# Substitutions at the interface of a minibinder and a bacterial PIN domain protein

The starting design was a 70-residue minibinder that rested two helices against a bacterial PIN domain-containing protein. Nothing was tested at the bench, so every structure and effect on binding here is a computed prediction.

Target sequence: MRVVLDTNIFVSGLLSAAGPPARIIQAVLQRRLIPVMSPETFAELEAVLRRPKLQRAFTRAGVDITSFLATIQAEVQFVDSHPTNTPLRDAQDRPFLDLMATTPPPQYFVTGDKDFEASHYSGVPVISAAEFARLLAHR

Starting binder sequence: QPMTPKERFERELRKAQEAKKRRKKGGSEESELLKFQLLLVMAMLRRLLESGKISQEEFNEYDRIIKALE

Co-folded model of the target and the binder:
């Protein structure tokens, strides 16, 4: 199953061992999911996970960010997305919406919160982490 | 000098072995942390094999060690 994961799914999944984001990241590590990313969205992931304010929490959780990023990079399907003109409230979401227009498209766009106005982008459904984790549990 | 991928895997495996000892003393939260650590360690092990950094025999030995921690 090919999916686009909002960056906060990774952050939340590393900060808490229990809950929907953690289960989604575990499914990536188990090769049950293929994360679809561009160089731009992967660069954002690395920048966010290396923020100094998060390092103490990751150390407490026993997570080595360098090992995690290298592992995720090896599991990611990288695509060269093309710019889209889909209306956005936040320009920082553009790289994620560009991924939805990839051929073949990802099956879901998984978000940790409800900031997105549309239920679909380029025909790809937007799903909450909680709802997606329930979907993974029934497979 | 930077750690090699194999050295980094071995460090993460040692961390998981120590977390296993704490889990026998701790609660369910430490069990979930151990589960995540073992999944990460297993993913790292697969990558070492796929990139030719370890033999199939070495992989099988580490796989048994990781399975015993689960």
């Amino acid at each position: 199953m090919r999916v686009v994961l909002d960056t906060n799914i990774f952050v939340s999944g590393l900060l808490s061992a229990a809950g929907p984001p953690a289960r989604i990241i575990q499914a990536v590590l188990q090769r049950r999911l293929i994360p679809v990313m561009s160089p731009e969205t992967f660069a954002e992931l690395e920048a966010v996970l290396r923020r100094p304010k998060l390092q103490r929490a990751f150390t407490r959780a026993g997570v080595d960010i360098t090992s995690f990023l290298a592992t995720i990079q090896a599991e990611v399907q990288f695509v060269d997305s093309h710019p889209t003109n889909t209306p956005l409230r936040d320009a920082q979401d553009r790289p994620f919406l560009d991924l939805m227009a990839t051929t073949p498209p990802p099956q879901y766009f998984v978000t940790g919160d409800k900031d997105f106005e549309a239920s679909h982008y380029s025909g790809v459904p937007v799903i909450s982490a909680a709802e997606f984790a329930r979907l993974l549990a029934h497979r | 000098q930077p750690m090699t991928p194999k050295e980094r895997f071995e460090r993460e495996l040692r961390k998981a072995q120590e977390a296993k000892k704490r889990r026998k003393k701790g609660g369910s939260e430490e069990s979930e942390l151990l589960k995540f650590q073992l999944l990460l360690v297993m993913a790292m092990l697969r990558r070492l094999l796929e990139s030719g950094k370890i033999s199939q025999e070495e992989f099988n030995e580490y796989d048994r060690i990781i399975k015993a921690l689960e």

The binder's second helix supplied the nonpolar middle of the interface. Its F36 lay against target L14, L29 and F68, its L39 against target Q26, L29 and Q30, and its L40 against target F68 and T71. At one end, binder E32 and L33 met target A17. At the other, binder R46 hydrogen-bonded to the backbone of target L29, and binder E50 formed a salt bridge with target R31.

The first helix made a more polar edge. Binder R8 and R11 formed salt bridges with target D64, binder E12 sat near that same negative charge, and binder K15 hydrogen-bonded to the backbone of target G62.

Each mutant was built from, and compared with, the best design up to that point, called the reference.

## The face of the second helix

L33R appeared, in the model, to improve binding to the target. The binder's leucine had rested against target A17 and A61, and arginine kept the same partners. Its long aliphatic stem may have preserved the packing while its charged tip suited the surrounding water, but the contacts alone did not explain the gain. This mutant became the reference.

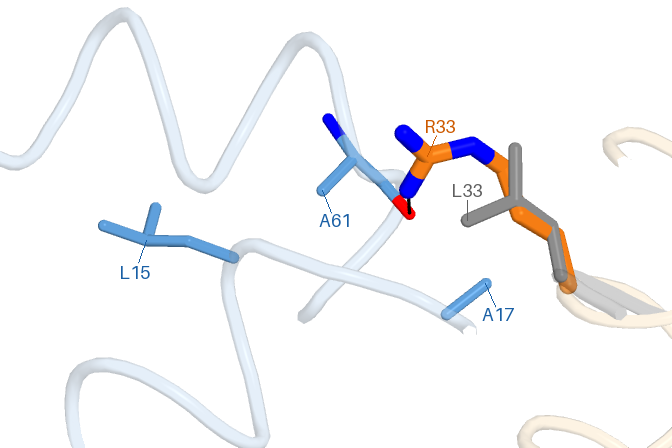
Binder L33R is shown near target L15, A17 and A61, with the old side chain gray, the new one orange and target residues blue. Each close-up shows one of several predicted models, with close polar atoms joined by dashes; the text goes by what most predictions agree on, which may be fewer bonds.

Predicted affinity after E12I, F36L and R47Q stood about level with that of the reference. Binder I12 lay against target D64 without the glutamate's like charge. The smaller L36 kept target L14 but lost L29 and F68. Binder Q47 still touched target A74 and added hydrogen bonds to target E75 and the backbone of T71. Gains at the edges may have offset lost packing in the middle, although the substitutions were not separated. None was carried forward.

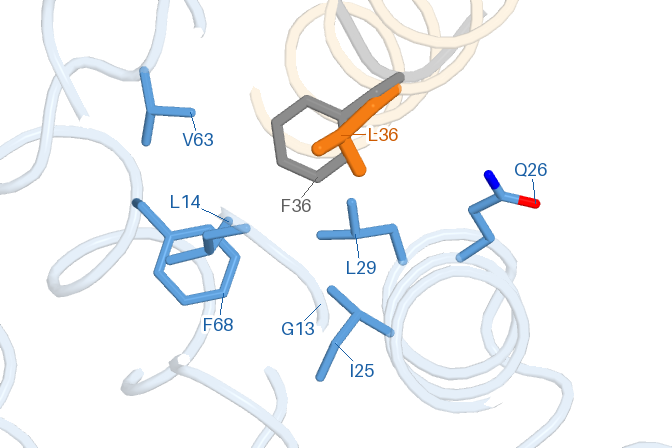
Binder F36L is shown among target residues including L14, I25, L29 and F68.

According to the prediction, the mutant with F36M, A43I and R47M bound the target far worse than the reference. It could not be placed reliably on the target, so its contacts were unknown. It had given up the aromatic ring beside target L14, L29 and F68, put a branched side chain where alanine had grazed target L29 and T71, and lost the arginine beside target A74. Any of these could have contributed, and the reference was retained.

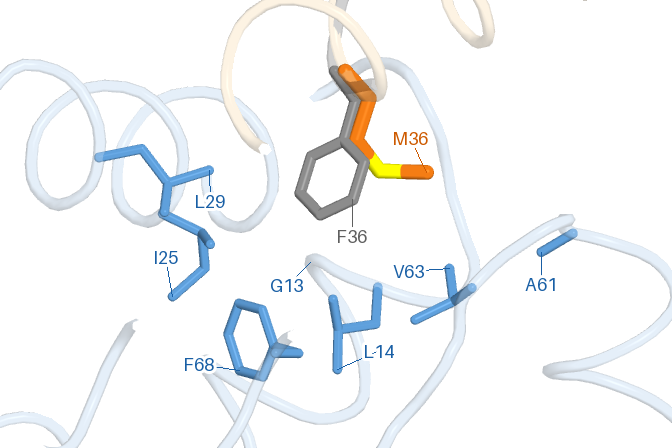
Binder F36M is shown with the mutant laid onto the reference's pose, near target L14, I25, L29 and F68.

## The first helix beside target D64

R11D likely made the binder neither tighter nor looser than the reference, as modelled. A salt bridge to target D64 gave way to a pair of nearby negative charges, which would ordinarily be unfavorable. However, binder K15 now paired with target D64, and binder E12 hydrogen-bonded to target S67. These neighbors plausibly compensated, as flexible surface side chains often can. The reference kept R11.

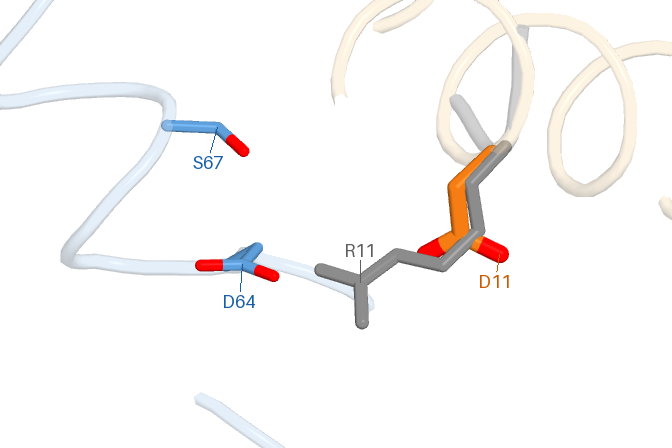
Binder R11D is shown beside target D64 and S67.

Together, R8K, E12D and K15Q appeared to impair predicted binding. Binder R8 had lain along target T66 and S67, which lysine only brushed. Binder D12 hydrogen-bonded to target S67 but kept a negative charge near D64, while binder Q15 lost the faint contact that K15 had made with target G62 and D64. Looser packing and less positive charge near the target's aspartate may have added up, but no single substitution could be blamed. The mutant was set aside.

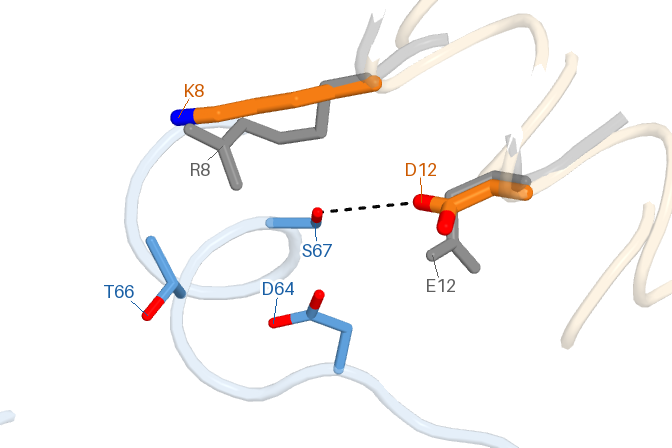
Binder R8K and E12D are shown with target D64, T66 and S67.

## Along target Q26 to R31

Computed affinity after L39M stood below that of the reference. The binder's methionine still met target Q26 and Q30 but lost the leucine's contact with target L29, and binder R46 no longer leaned on target R31. Methionine is nonpolar like leucine, but unbranched and more flexible, and it may have fitted less well against the target's L29. Leucine stayed in place.

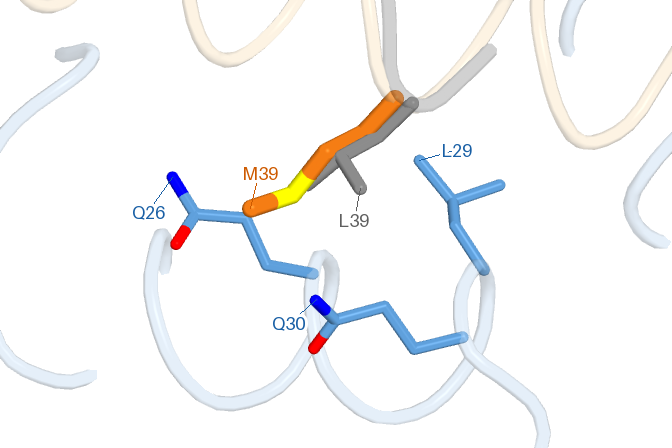
Binder L39M is shown against target Q26, L29 and Q30.

The A43S mutant was predicted to bind the target worse than the reference. The binder's alanine had only skimmed target L29 and T71, and serine did likewise while also approaching target E75. So small a change in contacts explained little. One possibility is that the hydroxyl was partly shielded from water without gaining a hydrogen bond in return. The substitution was dropped.

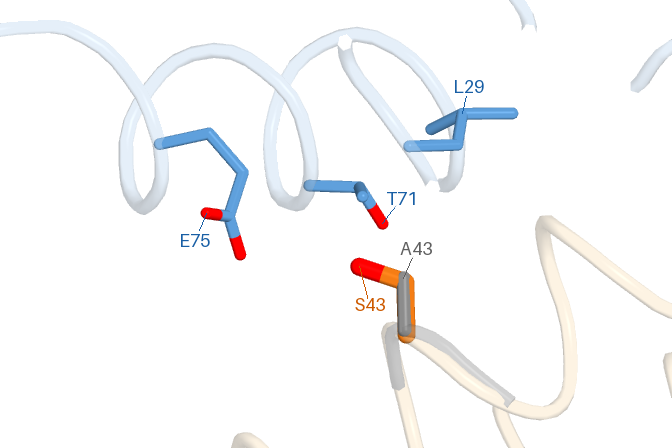
Binder A43S is shown near target L29, T71 and E75.

K35P likely made a looser binder than the reference, by the model's estimate. Binder K35 had made only glancing contact with target Q26, and proline had no lasting partner. Binder E32 also came away from target A17. Proline lacks the backbone hydrogen needed for helical hydrogen bonding, so a local distortion of the helix seemed a likelier cause than the missing lysine contact. It was not kept.

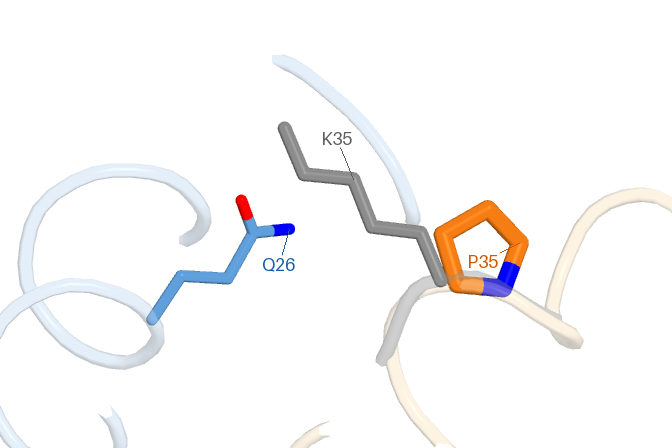
Binder K35P is shown next to target Q26.

R46Q appeared to weaken binding in the prediction. The binder's arginine had hydrogen-bonded to the backbone of target L29 and lain against target R31 despite their like charges. Glutamine removed that repulsion, but lost the hydrogen bond and scarcely reached R31. Arginine's reach and bonding were apparently worth more than the repulsion cost, and the reference was unchanged.

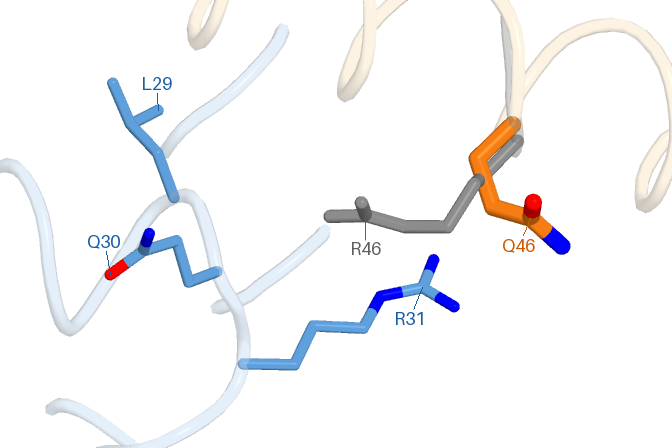
Binder R46Q is shown with target L29, Q30 and R31.

## Around the rim

Modelled affinity after R8W, R11I and E32V stood far below that of the reference. Despite its size, binder W8 only grazed target D64, T66 and S67. Binder I11 lost the salt bridge to target D64, while V32 kept the contact with target A17. Since R11D had been tolerated, the lost bridge alone seemed an insufficient explanation. Exchanging charged residues for nonpolar ones without gaining packing may have been costly as a whole. All three were discarded.

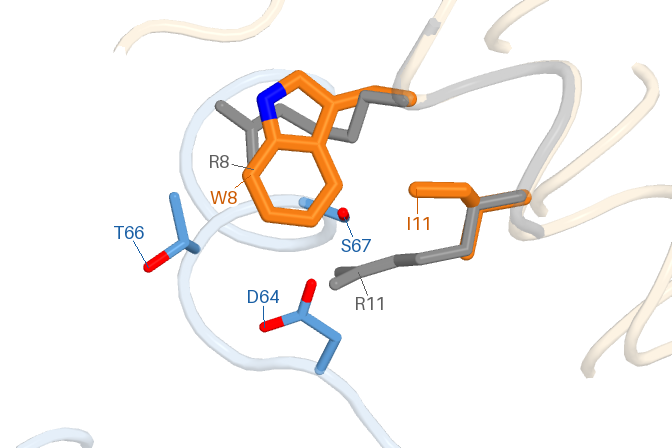
Binder R8W and R11I are shown beside target D64, T66 and S67.

According to the prediction, the R46Y mutant bound the target far worse than the reference. Like glutamine, tyrosine lost the hydrogen bond to the backbone of target L29 and made little contact with target R31. The contacts did not show why the loss was greater, though a rigid ring may have been harder to accommodate than a flexible chain. The binder kept its arginine.

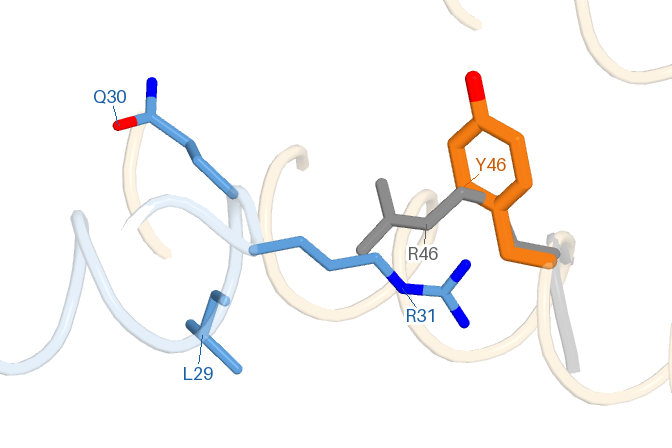
Binder R46Y is shown near target L29, Q30 and R31.

R8A was expected to leave the binder about as tight as the reference. Alanine gave up the arginine's packing along target T66 and S67, retaining only a light touch on S67, while binder K15 gained a hydrogen bond to the backbone of target G62. This suggested that losing R8 did not by itself account for the earlier mutants containing R8K or R8W. The alanine was not adopted.

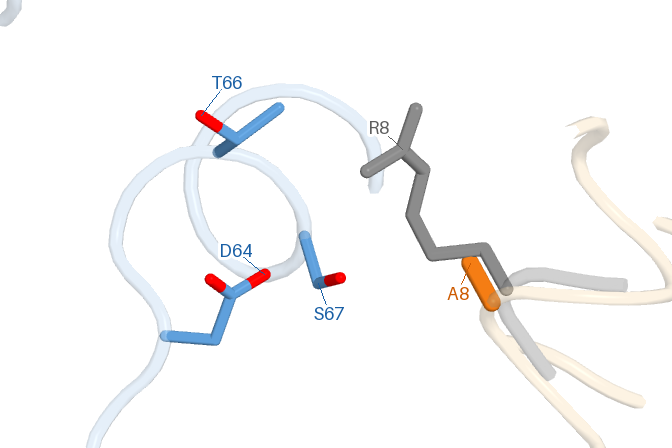
Binder R8A is shown with target D64, T66 and S67.

## The nonpolar patch and the loop at target A17

L40A appeared to impair computed binding. In the reference, binder L40 nestled against target L29, F68 and T71, whereas alanine hardly reached L29 and T71. Binder F36 also lost target F68 and picked up I25 and Q26. The leucine probably both covered nonpolar surface and helped position the neighboring ring. It was retained.

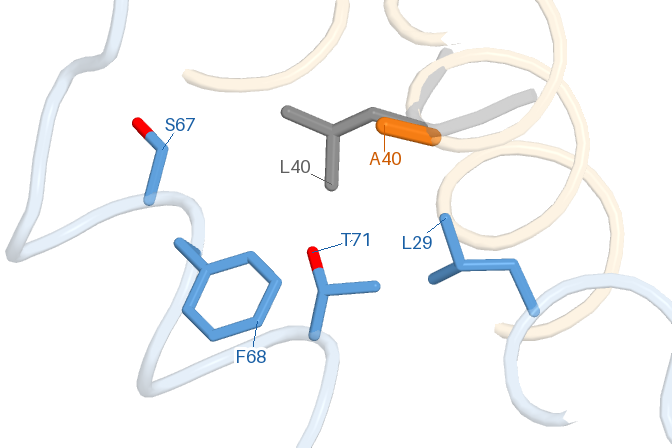
Binder L40A is shown among target L29, S67, F68 and T71.

Predicted affinity after E32Q stood roughly level with that of the reference. The binder's glutamine rested on target A17 as glutamate had, and binder E12 gained contact with target S67. Glutamine has nearly the shape of glutamate without the charge, so charge seemed to matter little here. The reference kept E32.

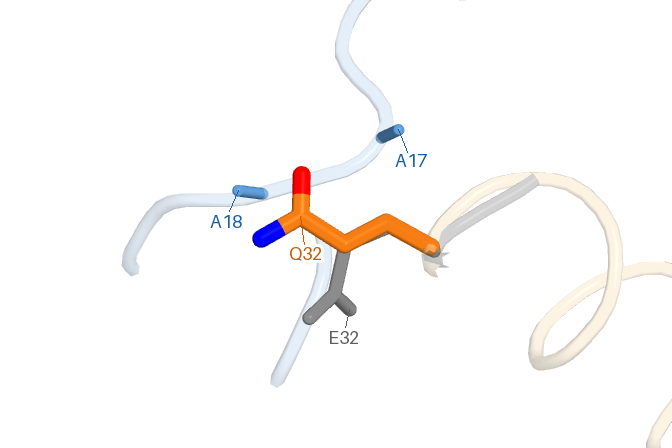
Binder E32Q is shown beside target A17 and A18.

The mutant combining E32I, R33I and R46A was predicted to bind far worse than the reference. No dependable bound arrangement emerged, leaving only the old contacts to reason from. Alanine could not supply the side-chain hydrogen bond from binder R46 to target L29, whose loss had already accompanied poorer predictions. The isoleucines, replacing residues beside target A17 and A61, may also have contributed, since beta-branched side chains suit helices less well. Nothing was carried forward.

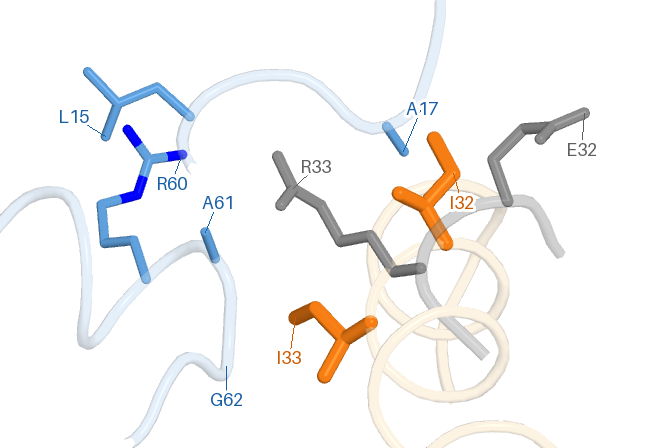
Binder R33I and E32I are shown with target residues including L15, A17 and A61.

R11Q, A19L and L39A together likely made a tighter binder than the reference, as modelled. Binder Q11 traded the salt bridge for a faint contact with target D64, and position 19 had no stable target contact before or after. Binder A39 let go of target Q26 and Q30 but kept L29, the reverse of what methionine had done. Nearby, binder F36 gained target A22 and lost L29, while binder E32 gained target A18.

The smaller residue at binder position 39 may have let the helix settle differently, and L19 may have acted within the binder's own fold, but none of these substitutions was tried alone. All three entered the reference.

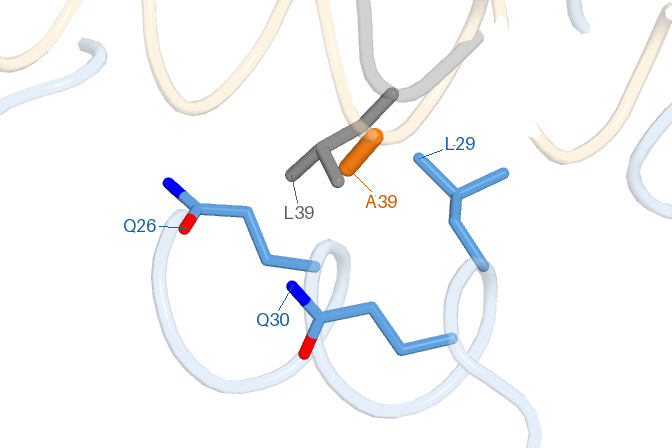
Binder L39A is shown against target Q26, L29 and Q30.

## The interface as a whole

The best design overall carried R11Q, A19L, L33R and L39A. It had a confidently modelled interface and was predicted to bind better than the starting design.

Final binder sequence: QPMTPKERFEQELRKAQELKKRRKKGGSEESERLKFQLALVMAMLRRLLESGKISQEEFNEYDRIIKALE

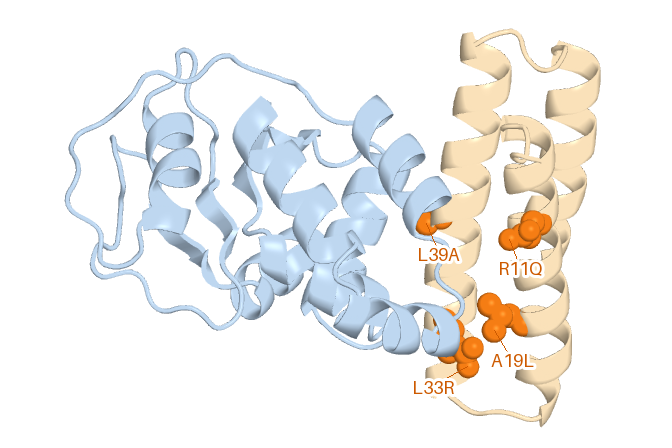
The whole final complex is shown with the target pale blue, the binder pale orange and side chains that differ from the start as orange spheres.

Against this target, the predictions favored a helix laying nonpolar side chains over the surface around target L29 and T71, with an arginine at binder position 46 reaching the backbone of target L29. Single substitutions supported that arginine, the bulk of leucine at binder position 40, and alanine over serine at 43. Binder position 39 did best with side chains that kept contact with target L29, and alanine sufficed in the final combination. Arginine was preferred to leucine at binder position 33. Binder F36 ended against target L14, A22, I25 and Q26, although the need for its ring was never isolated.

The predictions were more forgiving of the individual changes at binder positions 8, 11 and 32, but disfavored making all three nonpolar at once. They also argued against proline within the second helix, methionine at 39, trimming L40 to alanine and, most consistently, replacing R46.